Designing a nanobody against Cmr5

An arginine stands on a helix of bacterial Cmr5, a protein of the type III-B CRISPR/RAMP module, beside a patch of leucines and threonines. This is the site our nanobody is modelled to cover. All structures and binding effects here are computed estimates that only experiments could confirm.

Target sequence: MRGVDKYLAKALEYITDNLSLFSKPGSSAIQKAYKGYVASFGTIVKQSGLLPAVVLFSKSSEDDENTRRGDASKRPIVNAIYAMLQSETNLVDAEDQPDLVSFAQAHQNSSLARREVIYAAIALKLAMRTFEIEK

Starting nanobody: QVQLQESGGGLVQAGGSLRLSCAASGSNSIFATMGWYRQAPGKLRELVAAILNDGFTLYADSVKGRFTISRDNAKNTVYLQMNSLKAEDTAVYYCNAILPTRGRFGEYWGQGTQVTVSS

In silico complex, binder last:
Amino acid sequence: MRGVDKYLAKALEYITDNLSLFSKPGSSAIQKAYKGYVASFGTIVKQSGLLPAVVLFSKSSEDDENTRRGDASKRPIVNAIYAMLQSETNLVDAEDQPDLVSFAQAHQNSSLARREVIYAAIALKLAMRTFEIEK
Amino acid sequence: QVQLQESGGGLVQAGGSLRLSCAASGSNSIFATMGWYRQAPGKLRELVAAILNDGFTLYADSVKGRFTISRDNAKNTVYLQMNSLKAEDTAVYYCNAILPTRGRFGEYWGQGTQVTVSS
Repeated sequence: MRGVDKYLAKALEYITDNLSLFSKPGSSAIQKAYKGYVASFGTIVKQSGLLPAVVLFSKSSEDDENTRRGDASKRPIVNAIYAMLQSETNLVDAEDQPDLVSFAQAHQNSSLARREVIYAAIALKLAMRTFEIEK
Repeated sequence: QVQLQESGGGLVQAGGSLRLSCAASGSNSIFATMGWYRQAPGKLRELVAAILNDGFTLYADSVKGRFTISRDNAKNTVYLQMNSLKAEDTAVYYCNAILPTRGRFGEYWGQGTQVTVSS
């Protein structure tokens, strides 16, 4: 199974097709925060495990002080990772695992799933480098 | 239409060098990524090297230190300098380019160029 390279094309495709989820209204530039969010997500997966990272990034929108202040939601990161895993692996059972949280719960002890999520996060970070970033 | 044209393949002695080139036509935009994959008989196609539009590079572990990828954005061309070639580098090498446009994604492949490393 290929590493980061198998996710790069899908990451580029996902951002291209969903650019408005990563941008402020009326802008085609990715919000600056998303580069930090992806890097932070990948670090937390490596250091603390798959499920803690996914839970932290999935629960933040309603209880997150940043979201209430109008800052960028972390949810597009979670959704992108899920789409990449679904597209490029056989690990996702979409009927039982309709989102990344349920995937992480089902695979919380899987070193393979953890590694694949790390590869997807790295690919997403690399893909973002090729787009215009908000100044 | 985007087209990728590879050149520079051929037969070379082990320890020798080759330089592959891939020129893209049919697009005025800088590709988000350009790169090289290879496929040996009976094996899956694998990444050799990739280069992003900002110059960041990725290499397969098997080629690190021996191969160097570069690009010339003005010419829409990617290069692969292959040094210290080994028999296991024998494969068809494919150019790949990805062009995300606003509202459209495109992934393009060359026809491939044979590299054969003899002992």

Numbering is sequential along each chain, with no antibody scheme. The binder's CDR2 loop faces target L126, R129 and T130, while CDR3 faces A9, L12, E13, T16 and F131. Every replacement is in the binder, and each mutant is compared with the parent sequence, the best design so far.

Binder A32 in CDR1 rests against target L12 and T130. What does A32I do?

Prediction: The mutant ranks far lower, with no reliable binding pose. A branched side chain may need more room than this spot offers.

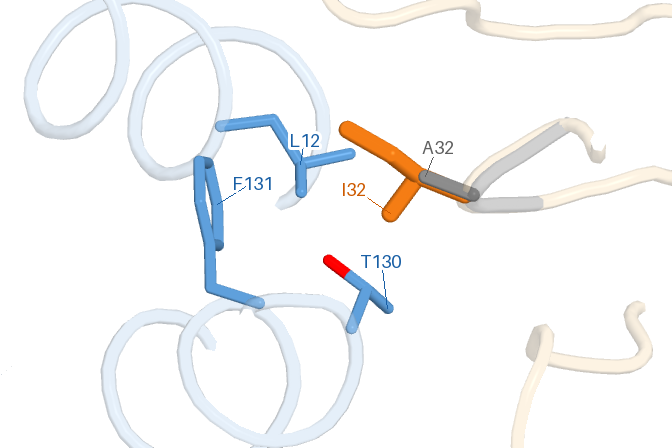
A32I near target L12, T130 and F131, overlaid on the parent's pose, with the old side chain gray, the new one orange and target residues blue. The close-ups each come from a single predicted structure, whose polar contacts are dashed; the text follows the consensus of the predictions, so the two can differ.

Binder D54 in CDR2 forms a salt bridge with target R129. In CDR3, P100 contacts target T16 and F131, T101 grazes T16, and G103 has no steady partner. How do D54L, P100S, T101V and G103N fare together?

Prediction: They rank lower. S100 meets L12 and hydrogen-bonds to T16, which V101 and N103 only brush. L54 touches R129 but cannot pair with its charge. Binder L52 and F56 lose R129, and N53 loses its hydrogen bond to target T130. A loosened CDR2 is plausible, though no replacement is isolated.

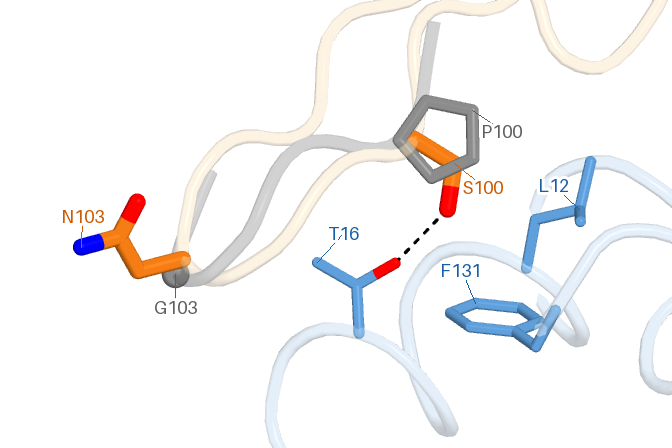
P100S and G103N near target L12, T16 and F131.

Binder N53 hydrogen-bonds to the backbone of target T130. In CDR3, I98 contacts target A9 and L12, F105 covers both plus E13, and E107 skims A9. What follows from N53Y, I98Y, F105W and E107S?

Prediction: The ranking falls far lower, and no dependable pose emerges. The added aromatic bulk may crowd the interface, but the cause cannot be singled out.

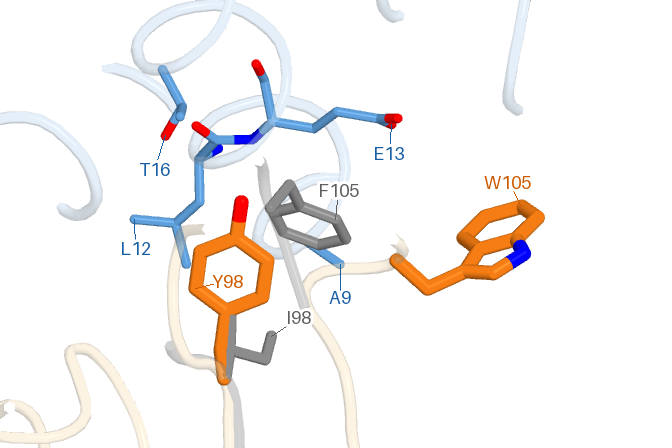
F105W and I98Y near target A9, L12, E13 and T16, overlaid on the parent's pose.

What about I98Y alone, exchanging the isoleucine against target A9 and L12 for a ring?

Prediction: This too ranks far lower, without a trustworthy pose. Tyrosine is unfavorable in this sequence context, and there are no reliable contacts to say why.

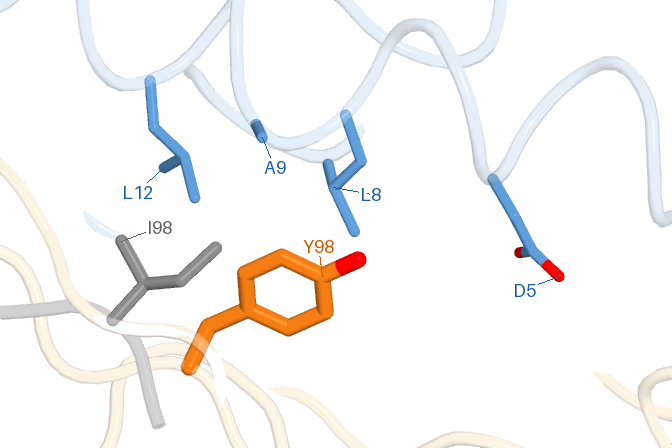
I98Y near target D5, L8, A9 and L12.

Binder P100 lies against target T16 and F131. How does P100V compare?

Prediction: It ranks far higher and becomes the parent sequence. V100 keeps F131 but loses steady contact with T16, so contacts do not explain the gain. Perhaps removing proline's backbone constraint lets CDR3 settle while the side chain stays compact and nonpolar.

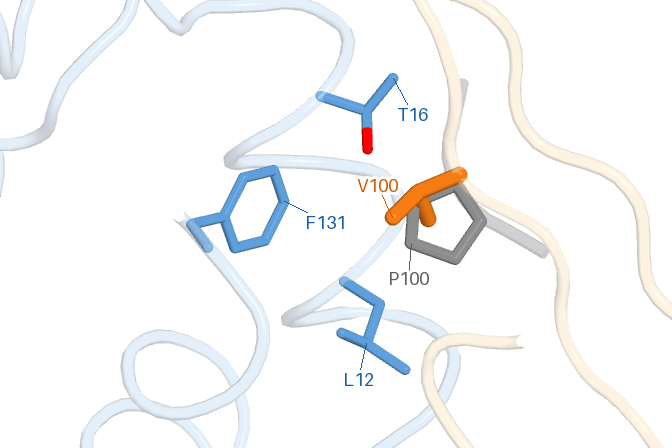
P100V near target L12, T16 and F131.

Binder S29 in CDR1 and T57 in CDR2 have no steady target contact, F56 meets target L126 and R129, and I98 meets A9 and L12. Where do S29G, F56L, T57P and I98Y lead?

Prediction: Higher, and all are carried forward. G29 and P57 still lack partners, L56 keeps only R129, Y98 holds A9 and L12, and binder F105 gains target T16. No single replacement earns the credit. Tyrosine at 98 is now tolerated, suggesting that V100 or the accompanying changes alter its surroundings.

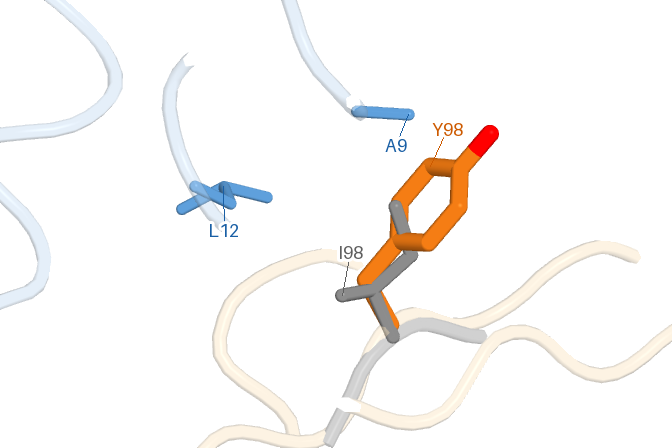
I98Y near target A9 and L12.

Binder F105 now spans target A9, L12, E13 and T16. What happens with F105I?

Prediction: The mutant ranks far lower. I105 retains L12 and E13 but loses A9 and T16. Isoleucine is hydrophobic too, yet probably lacks the ring's reach along the helix.

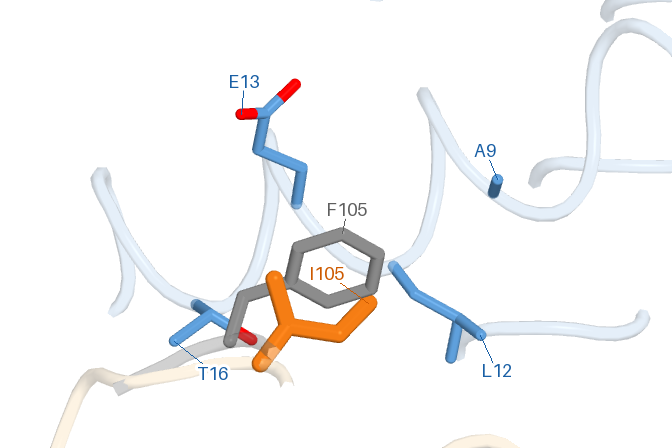
F105I near target A9, L12, E13 and T16.

And F105G, which removes the side chain from that same stretch of helix?

Prediction: It falls far below the parent, with no credible pose. Glycine likely leaves the surface uncovered and CDR3 more flexible.

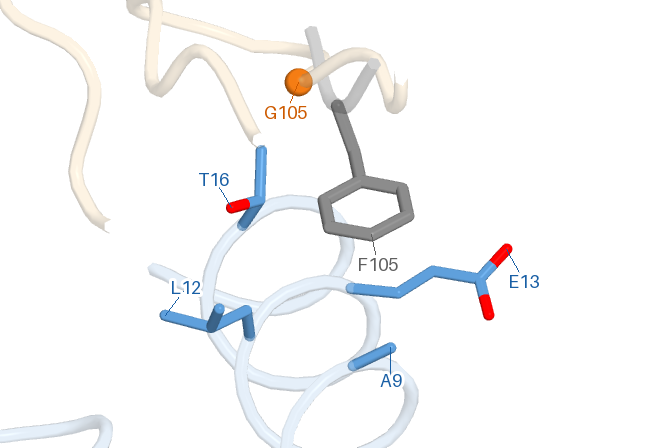
F105G near target A9, L12, E13 and T16.

How does F105W do, offering those target residues a larger ring system?

Prediction: Again the ranking is far lower and the pose uncertain. With smaller and larger residues both losing, this spot seems to select for phenylalanine's shape.

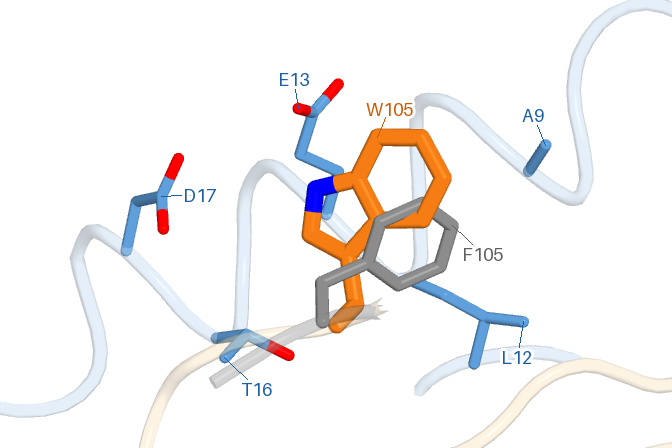
F105W near target A9, L12, E13, T16 and D17, overlaid on the parent's pose.

Binder D54 both leans on target R129 and pairs with its charge. What is the effect of D54L by itself?

Prediction: It ranks far lower, and no reliable complex forms in the model. Leucine cannot make the salt bridge, which probably helps anchor CDR2.

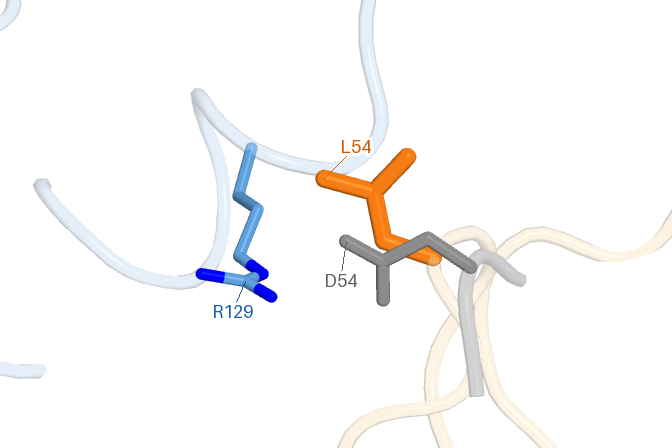
D54L near target R129, overlaid on the parent's pose.

Binder N53 and D54 engage target T130 and R129, Y59 in CDR2 grazes target M1, and F105 covers the helix from A9 to T16. What comes of N53D, D54G, Y59F and F105W?

Prediction: Far lower is where they rank, with no settled pose. F105W was costly alone and may suffice to explain this, so we learn little about shifting the negative charge to position 53.

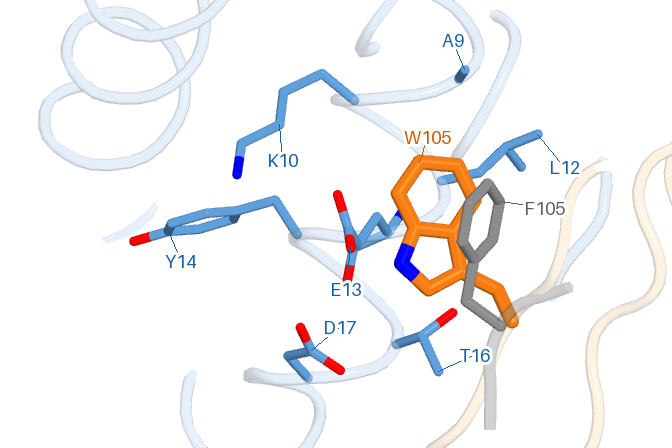
F105W near target A9, L12, E13 and T16, overlaid on the parent's pose.

Binder Y98 sits against target A9 and L12. What does Y98P bring?

Prediction: A far lower ranking, and no dependable pose. Proline has little reach and no backbone NH, so it may distort the base of CDR3.

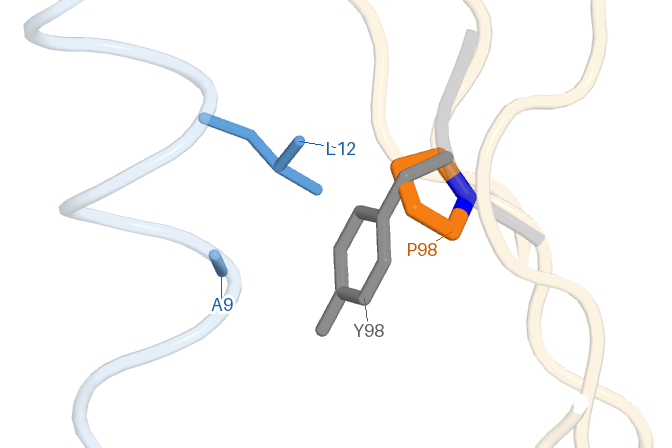
Y98P near target A9 and L12, overlaid on the parent's pose.

Binder D54 and L56 contact target R129, Y59 brushes M1, and F105 lies along A9, L12, E13 and T16. How do D54N, L56F, Y59F and F105Q perform?

Prediction: The mutant ranks far lower and cannot be placed reliably. Losing the charge at 54 and the ring at 105 are both plausible causes, which this combination cannot separate.

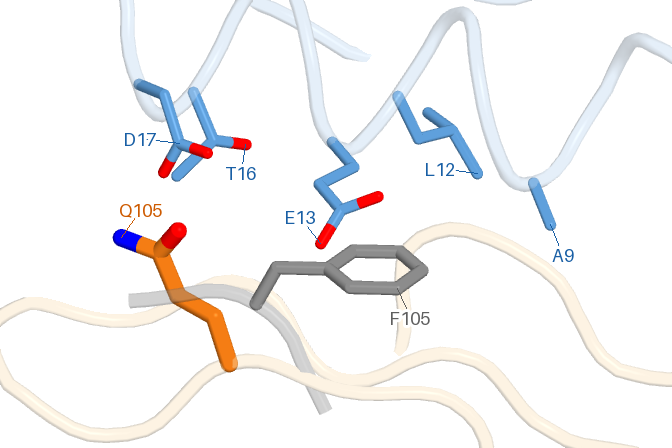
F105Q near target A9, L12, E13, T16 and D17, overlaid on the parent's pose.

In the current parent, binder V100 touches target L12, T16 and F131. What about V100Y?

Prediction: It drops far lower, with no convincing pose. Tyrosine is probably too large for the nook that valine occupies.

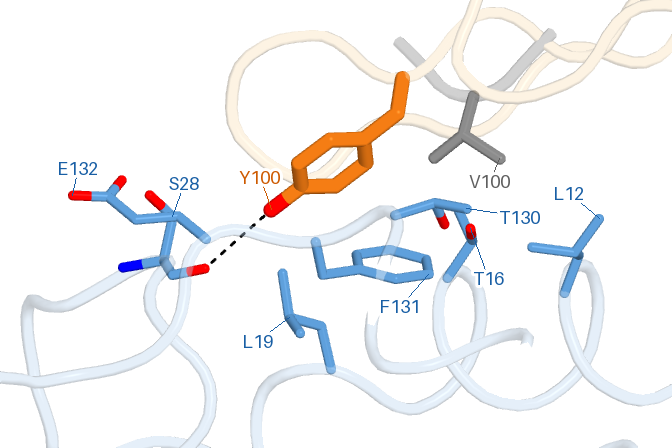
V100Y near target L12, T16, T130 and F131.

Binder T33 in CDR1 only grazes target L8, L12 and T130. How does T33I turn out?

Prediction: It ranks higher and becomes the parent sequence. I33 makes steady contact with L8 and L12. Isoleucine keeps threonine's branching but trades the hydroxyl for a longer nonpolar arm, which likely suits these leucines.

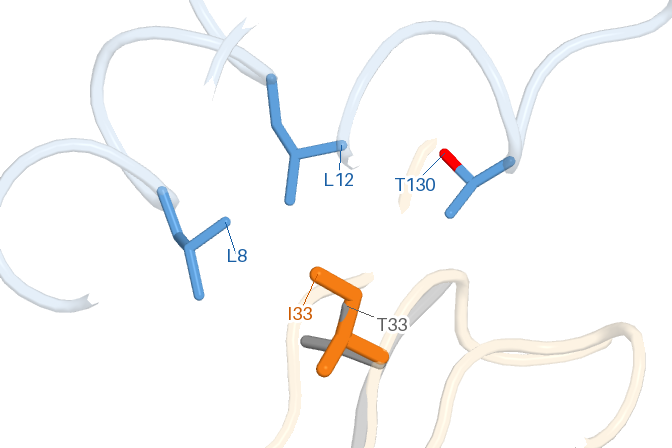
T33I near target L8, L12 and T130.

Back at binder Y98, against target A9 and L12, what does Y98W change?

Prediction: The mutant ranks lower. W98 keeps both partners and reaches target L8, but binder I33 loses L8. The larger ring may simply displace a useful neighbor.

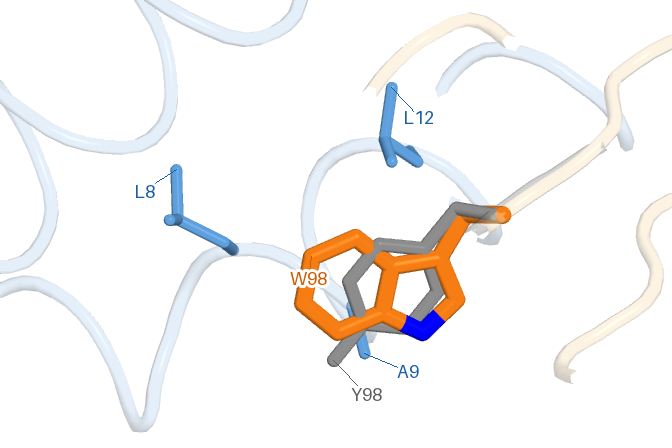
Y98W near target L8, A9 and L12.

Binder A32 now contacts just target T130. What happens with A32Y?

Prediction: It ranks far lower. Y32 keeps T130 and adds F131, while binder I33 loses target L8 and V100 loses L12. As with isoleucine here, extra bulk seems to hinder close packing.

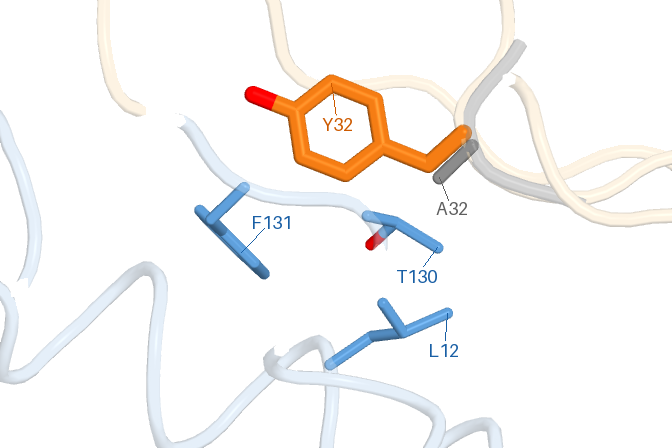
A32Y near target L12, T130 and F131.

The best design overall carries S29G, T33I, F56L, T57P, I98Y and P100V. It ranks far higher than the start, and its interface is predicted with confidence.

Final nanobody: QVQLQESGGGLVQAGGSLRLSCAASGSNGIFAIMGWYRQAPGKLRELVAAILNDGLPLYADSVKGRFTISRDNAKNTVYLQMNSLKAEDTAVYYCNAYLVTRGRFGEYWGQGTQVTVSS

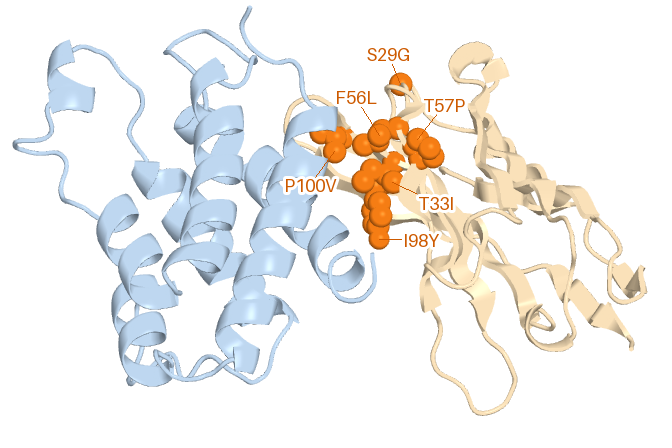
The final complex, with the target pale blue, the binder pale orange and side chains that differ from the start as orange spheres.

For this target, the predictions favor closely fitted hydrophobic side chains around its L12: phenylalanine at binder position 105 along the helix, compact valine at 100 beside target F131, and isoleucine at 33 against target L8. Tyrosine at 98 fits over target A9, but only in a suitable sequence context.

On the other side, they favor aspartate at binder position 54 to pair with target R129. The modelled interface also keeps binder N53 bonded to the T130 backbone, with leucines at 47, 52, 56 and 58 covering the surrounding surface, though these were not tested singly.

They disfavor enlarging binder A32, tyrosine at 100, proline or tryptophan at 98, and giving up the ring of F105 or the charge of D54. A new contact seems most useful when it leaves the neighboring ones intact.